# Residue replacements in a minibinder against a Campylobacter concisus periplasmic protein

The target is a periplasmic protein from Campylobacter concisus.

Target sequence: MDKFINSFNESKSLTRVDKGMWKDGDKGGGVDVNNKIYNILIEGTMENSKMGNGLLYLKENDDIILSITMVAGGFGSGAPQNGEYTVDTYRNRRKDKDYNPGMNIHGVGFSFNLNPQFKTERSLLRIHPDGNNKGTLGCIGVTGTQKELLEFEEIMKNLLKHKKSIHATINIKNNPNNSKPPKKLQ

Starting minibinder: MKVKDFTDEQIEKLLEIVKKKADEKGEADEFVFRKPKTREDKIHFLGMYLTAEELIKEVEEME

Modelled complex:
Amino acid sequence: MDKFINSFNESKSLTRVDKGMWKDGDKGGGVDVNNKIYNILIEGTMENSKMGNGLLYLKENDDIILSITMVAGGFGSGAPQNGEYTVDTYRNRRKDKDYNPGMNIHGVGFSFNLNPQFKTERSLLRIHPDGNNKGTLGCIGVTGTQKELLEFEEIMKNLLKHKKSIHATINIKNNPNNSKPPKKLQ
Amino acid sequence: MKVKDFTDEQIEKLLEIVKKKADEKGEADEFVFRKPKTREDKIHFLGMYLTAEELIKEVEEME
């Protein structure tokens, strides 16, 4: 019964994710995950010509099951264009060859690839923690406490064990980087 | 010493160091697709690969 999940979607303080919803033991019940449709919605507004701010929502069958604050861009090419993306490819950024201090904060380091579903010259876009300096060179930087970041990381890792990718929509109000409206998947 | 005090020459040398690290990680395309142009963007790019403490140590070793 989906009552438990629906009650969380109605919370106006979705930045406090229900930590018990995605336990390690729940990974063993992956049948429910496989039968559900997941979408990421990244919404915000521009703070300046290069940086957007807002929220990332993870949806399960249109119900918001997690939200976390984010910054979009800030440096370089600025905020990602509005449009449709897929999210895949988890990397642990805490150590060894994948270590990247700009993708680490509060001891939490990760990235997920953010793949435009429209033609663009922009590449190597990712979702990762926003490190020491507010803003990214063009990626989505998730923000929050260590617990919020760990919970986001764990939920996304678990989803990607069962899904090839997760569909994402970026919709940042007044985004100057949209020279063309995004095309729907064709 | 602080990162804001780096000279342009020091920043360019640091960018070469970071390019090498990115290449070792199989991420050399970051330089092709994200080539920073302004001082602010260059410093932010450096911080993706090295902490402020590591950058300062690298600059001090240039002397």

All structures and binding effects described here are computed predictions, not measurements.

## 1. K25E and F45Y

The mutant replaces binder Lys25 in helix 1 and Phe45 in helix 3, whose contacts are unknown because the starting design cannot be placed reliably on the target. Predicted binding is reduced. The mutant's placement is also uncertain, so contacts offer no explanation, and the starting design remains the reference, the best design so far.

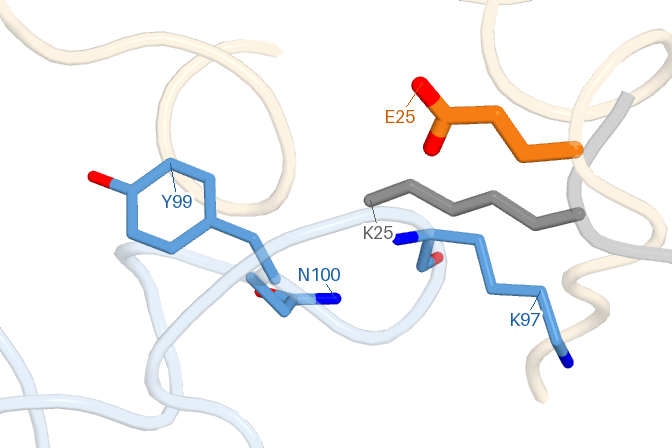
K25E, with the old side chain gray, the new one orange, and target Lys97, Tyr99 and Asn100 blue. In every panel, a dashed line is a polar contact in that particular model; the description keeps to bonds found in a majority of the models.

## 2. K25Q

The same lysine becomes a neutral glutamine. This mutant is predicted to bind more tightly and becomes the reference. In a now defined complex, Gln25 hydrogen-bonds to target Arg93, Asn100 and the Tyr99 backbone, rests against Asp98, and bonds through its own backbone to Arg91. An amide both donates and accepts hydrogen bonds, which probably suits this polar site.

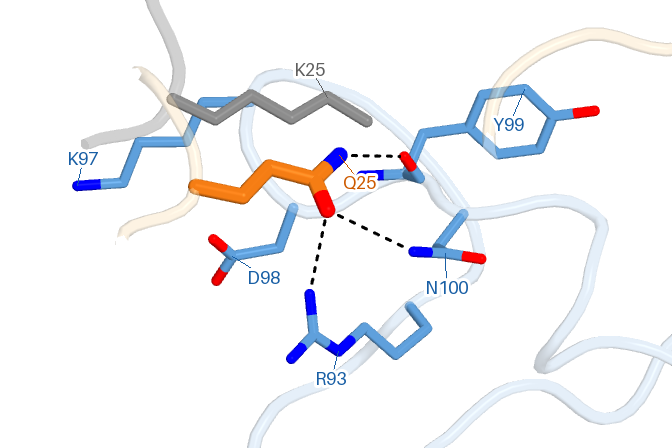
K25Q with target Arg93, Lys97, Asp98, Tyr99 and Asn100.

## 3. D29G and M48Q

Binder Asp29 in helix 2 lies against target Leu124. Met48 in helix 3 contacts target Gly102 and Leu137, sharing a backbone hydrogen bond with the glycine. The calculation favors the pair, and both are kept. Gly29 only grazes Leu124, Gln48 retains just the Gly102 contacts, and binder Tyr49 gains packing against target Asn100. Neither replacement can be credited alone.

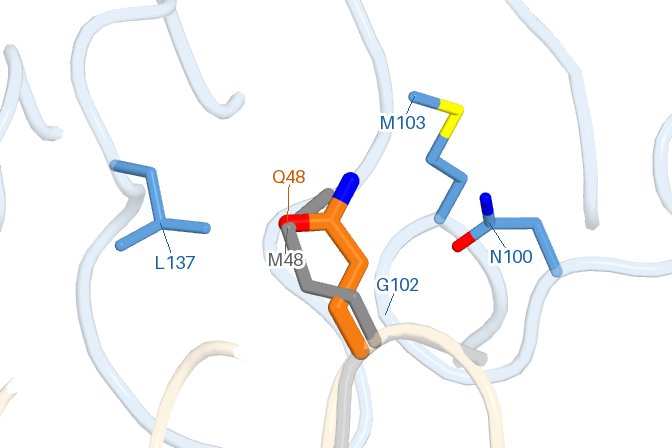
M48Q with target Asn100, Gly102, Met103 and Leu137.

## 4. E30M and R34V

Two charged helix 2 residues become hydrophobic: Glu30, which brushes target Ser123 and Leu124, and Arg34, which has no persistent partner. Predicted binding is greatly reduced. No reliable complex emerges, a loss that such sparse contacts do not explain.

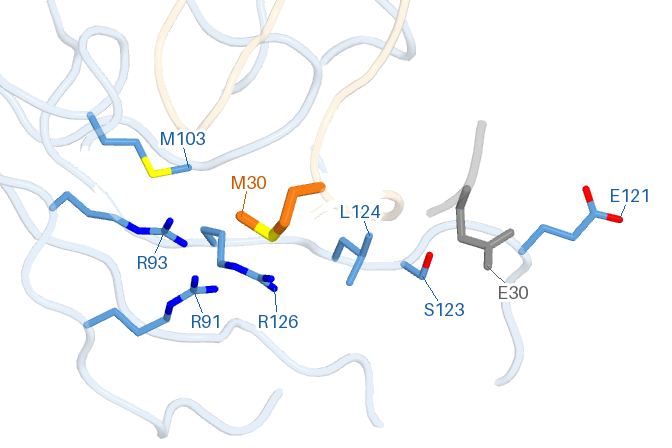
E30M, laid onto the earlier design's pose, with target residues including Ser123, Leu124 and Arg126.

## 5. Q25D and E30D

Aspartate replaces both binder Gln25, whose network now includes the target Lys97 backbone, and the lightly engaged Glu30. The calculation strongly disfavors the mutant, and its position on the target becomes uncertain. Aspartate lacks glutamine's reach and donor group, which may disrupt that network, although E30D could contribute.

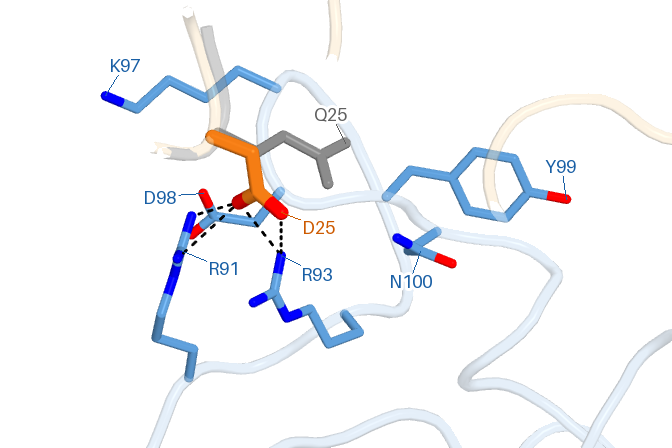
Q25D with target Arg91, Arg93 and Lys97 through Asn100.

## 6. F33D and G47Y

Binder Phe33 in helix 2 makes no lasting contact, while Gly47 in helix 3 skims target Pro101, Gly102 and Asn133. Predicted binding is improved, making this the reference. Tyr47 packs against Asn133, binder His44 gains a hydrogen bond to that residue, and the backbones of binder Tyr47 and Leu50 bond to target Asn132. Asp33 has no steady partner here, so the ring filling empty space is a plausible, though unisolated, cause.

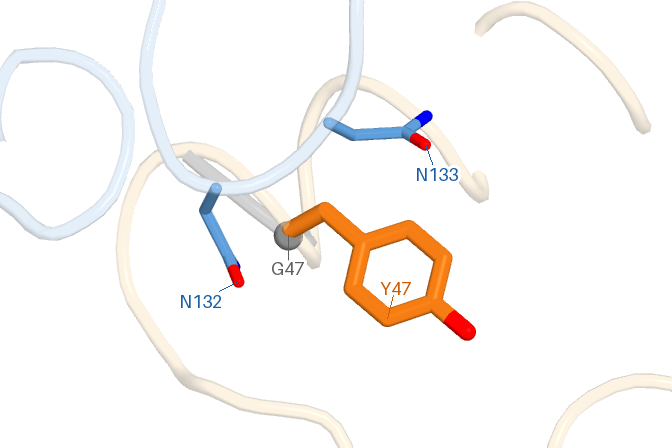
G47Y with target Asn132 and Asn133.

## 7. Q25E and H44Q

The networked Gln25 changes together with helix 3 His44, which contacts target Phe75 and Leu137 and both packs and hydrogen-bonds with Asn133 and Gly135. The mutant is predicted to bind far more weakly. Gln44 preserves much of the histidine's role, but Glu25 makes only glancing contacts. Despite nearby positive charges, that site seems to need an amide's donor group.

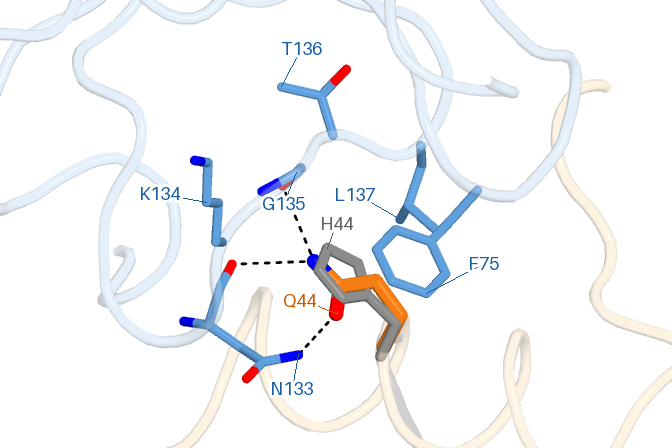
H44Q with target Phe75 and Asn133 through Leu137.

## 8. E40W and Q48F

In helix 3, Glu40 leans on target Phe75, while Gln48 now hydrogen-bonds to target Asn100 and touches Leu137 as well as Gly102. These replacements are expected to hurt greatly. Trp40 still meets Phe75, and Phe48 packs more widely but forfeits the Asn100 bond. Binder Gln25, Asp41 and His44 also lose hydrogen bonds, suggesting that added bulk unsettles the polar fit.

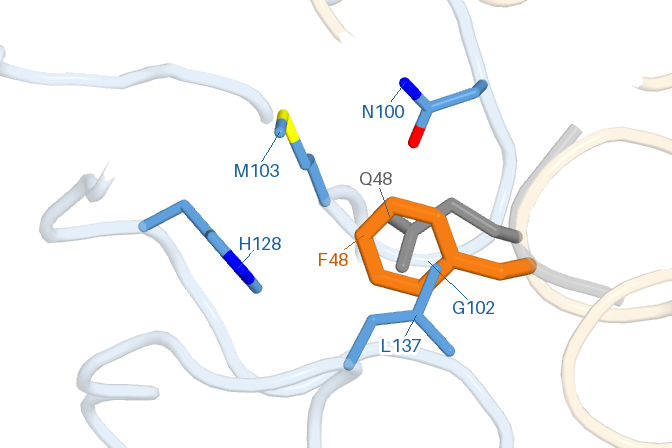
Q48F with target Asn100, Gly102, Met103, His128 and Leu137.

## 9. D23E and E30M

Binder Asp23 in helix 1 has no stable contact; Glu30 now hydrogen-bonds to target Ser77 and forms a salt bridge with Arg122. Predicted binding is essentially unchanged, and the reference stands. Met30 settles against target Leu124 and Leu137, perhaps compensating for the lost polar bonds. This tolerance casts suspicion on R34V in mutant 4, although the background differs.

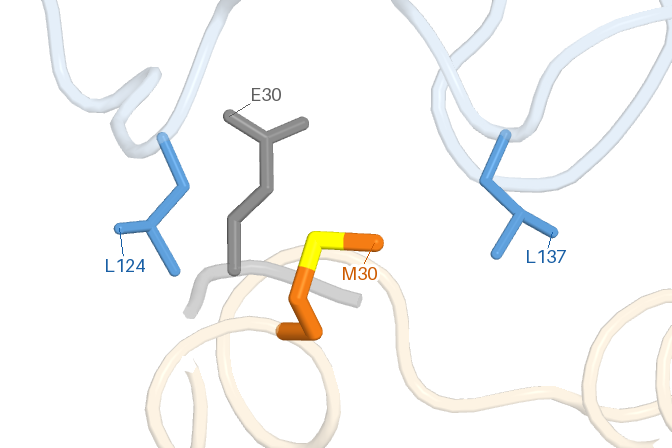
E30M, with the old binder laid onto the new pose, beside target Leu124 and Leu137.

## 10. Y49I

Isoleucine replaces Tyr49 of helix 3, which rests on target Asn100. Predicted binding falls sharply. Ile49 scarcely reaches Asn100 or Pro101, and binder Gln25 loses interactions with target Arg93, Lys97 and Asp98. The broad ring may therefore brace the neighboring network in a way a short, branched side chain cannot.

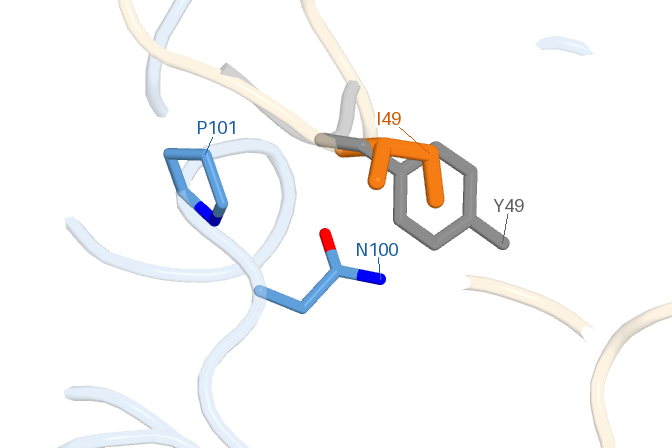
Y49I with target Asn100 and Pro101.

## 11. E40H and Q48D

The mutant alters binder Glu40, beside target Phe75, and binder Gln48, bonded to target Asn100 and Gly102. It is heavily disfavored by the calculation and has no dependable binding mode. A short carboxylate may be a poor substitute for the amide, but the two effects cannot be separated.

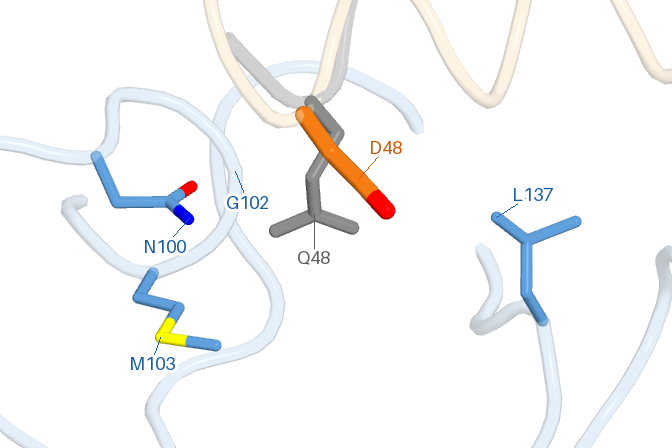
Q48D with target Asn100, Gly102, Met103 and Leu137.

## 12. E30R

This replacement reverses the charge of binder Glu30, the partner of target Ser77 and Arg122. Weaker binding is predicted. Arg30 lies against target Leu124 and bonds to its backbone, but approaches target Arg126. Repulsion there probably compounds the loss of the salt bridge.

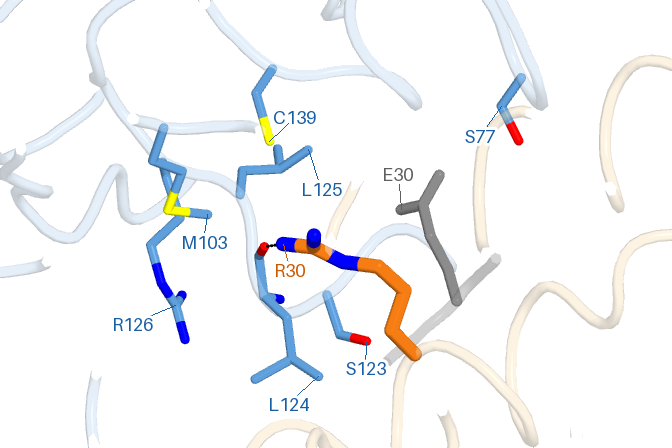
E30R with target residues including Ser77, Leu124 and Arg126.

## 13. F45M and Q48M

Methionine replaces binder Phe45, which covers target Leu137, and binder Gln48, which engages target Asn100, Gly102 and Leu137. The calculation disfavors the pair. Met45 keeps its contact, while Met48 holds Gly102 and gains target Met103 but gives up Asn100 and Leu137. The missing amide may explain part of the cost.

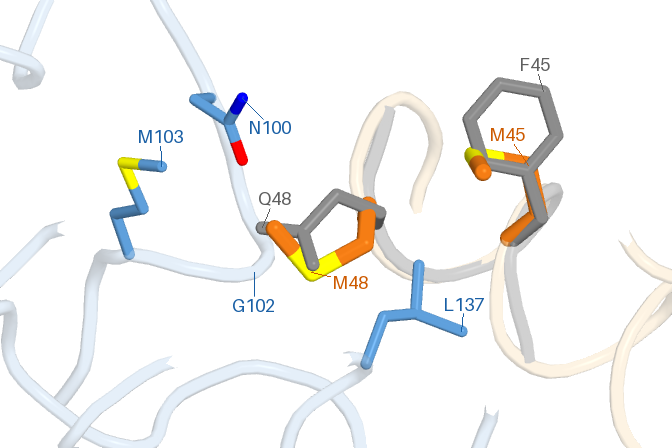
Q48M and F45M with target Asn100, Gly102, Met103 and Leu137.

## 14. E30Q and L50M

Binder Glu30, paired with target Ser77 and Arg122, is neutralized, and loop residue Leu50, whose backbone bonds to target Asn132, becomes methionine. Tighter binding is predicted, and both replacements enter the reference. Gln30 merely brushes target Leu124 and Leu137, and Met50 keeps the backbone bond. These contacts do not account for the gain.

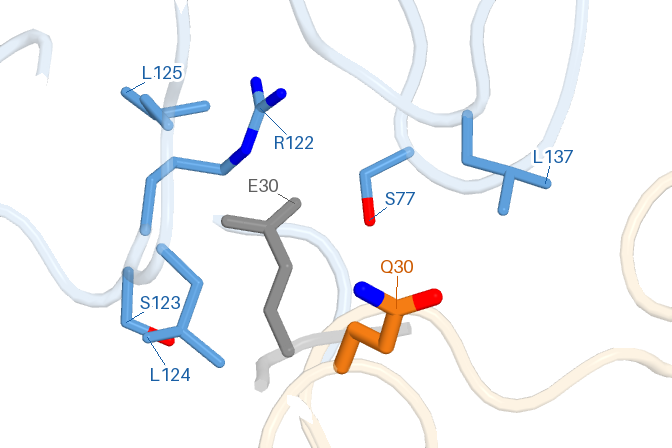
E30Q with target residues including Ser77, Arg122, Leu124 and Leu137.

## 15. E27D and E54K

Binder Glu27 in helix 2 forms salt bridges with target Arg91, Arg93 and Arg126, whereas Glu54 in helix 4 hardly meets target Tyr99. Predicted binding is reduced. Asp27 bridges only to Arg126, Lys54 has no steady partner, and some contacts with target Gly102 and Asn132 lapse. Aspartate is probably too short to span the arginine cluster, though E54K may share responsibility.

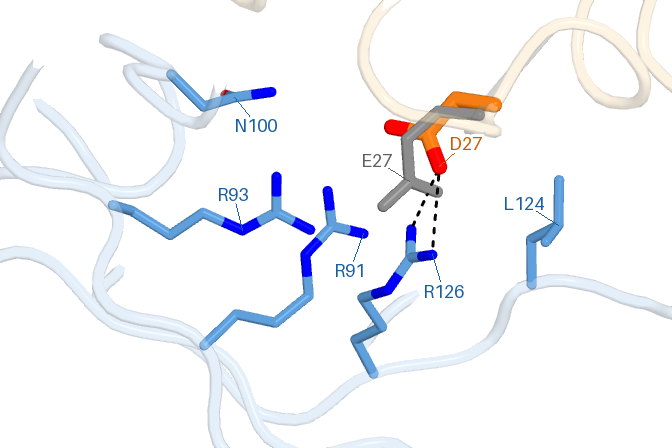
E27D with target residues including Arg91, Arg93 and Arg126.

## 16. F45M

Binder Phe45, seated on target Leu137, is now replaced alone. The change is expected to hurt. Met45 still reaches Leu137, but binder Gln48 loses packing against target Gly102, and binder Arg34 nears the like-charged target Arg122. A rigid ring may position the helices better than a flexible chain.

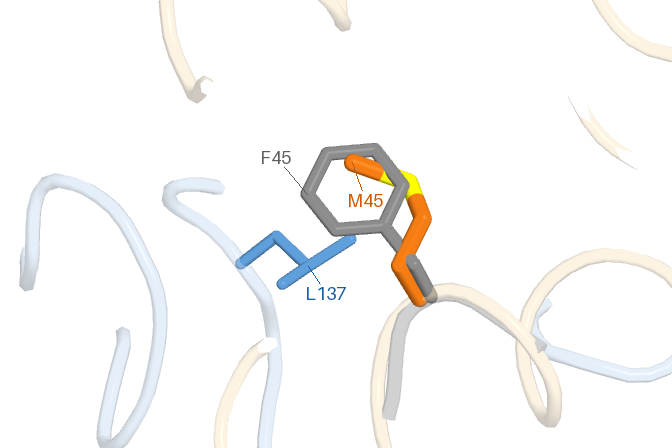
F45M with target Leu137.

## 17. Q25N and Q48N

Binder Gln25 and Gln48, both hydrogen-bonded to target Asn100, are each shortened by one carbon. The mutant is predicted to bind much more weakly. Asn25 retains its network, whereas Asn48 keeps only the backbone bond to target Gly102, and binder Tyr47 loses packing against target Asn132. Insufficient reach at position 48 is the likelier cause.

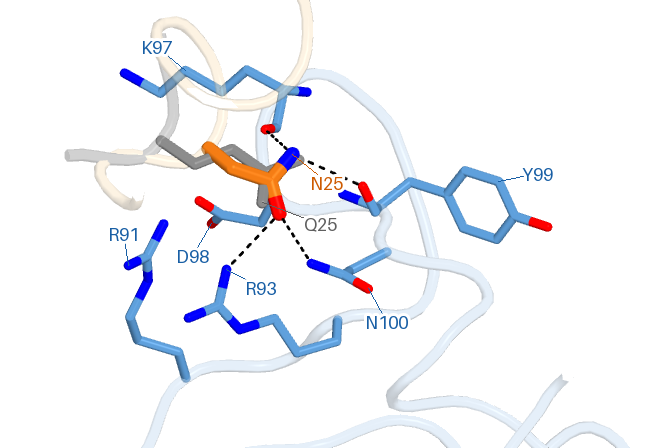
Q25N with target Arg91, Arg93 and Lys97 through Asn100.

## 18. D33Y

In this reference, binder Asp33 hydrogen-bonds to the target Ser123 backbone and, through its own backbone, to Ser77. Its replacement by tyrosine is strongly disfavored by the calculation. Tyr33 finds no lasting contact, suggesting that a compact acceptor fits here better than a ring, and that F33D may have contributed in mutant 6.

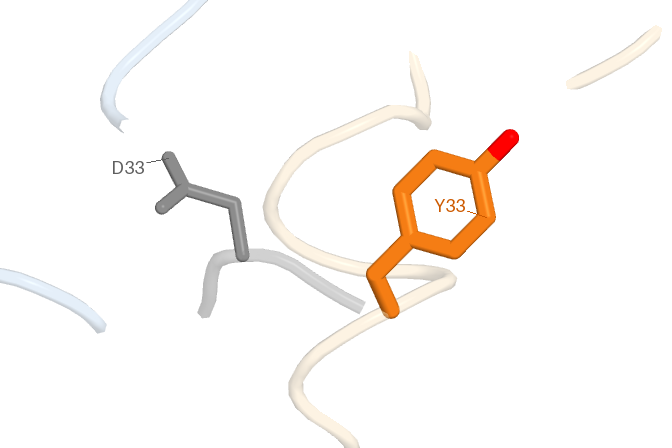
D33Y, with the old binder laid onto the new pose and no target residue close enough to draw.

## The best design and what the predictions favor

Mutant 14 is the best design and is predicted to bind far more tightly than the start, with a confidently modelled interface. It carries K25Q, D29G, E30Q, F33D, G47Y, M48Q and L50M.

Final sequence: MKVKDFTDEQIEKLLEIVKKKADEQGEAGQFVDRKPKTREDKIHFLYQYMTAEELIKEVEEME

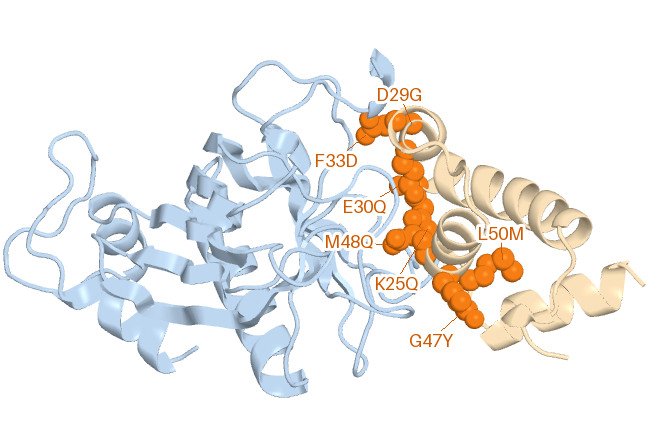
The final complex, with the target pale blue, the binder pale orange, and side chains differing from the start as orange spheres.

The predictions favor polar side chains of suitable length: glutamine at binder position 25 for the target loop around Asn100, glutamine at 48 for Asn100 and Gly102, glutamate at 27 for the target's arginine cluster, and aspartate at 33 for the Ser123 backbone. Binder Arg34 and Asp41 add bonds to the target backbone, and Glu40 pairs with target Lys50.

Rings on helix 3 supply packing: His44 against target Phe75 and Asn133, Phe45 against Leu137, Tyr47 against Asn132 and Asn133, and Tyr49 apparently supporting binder Gln25. Position 30 appears to tolerate neutral side chains.

The calculations argue against isoleucine at 49, methionine at 45, tyrosine at 33 and arginine at 30. They also disfavor lysine at 25 and, on evidence from paired replacements, acids at 25, a shorter acid at 27, and shorter or hydrophobic side chains at 48.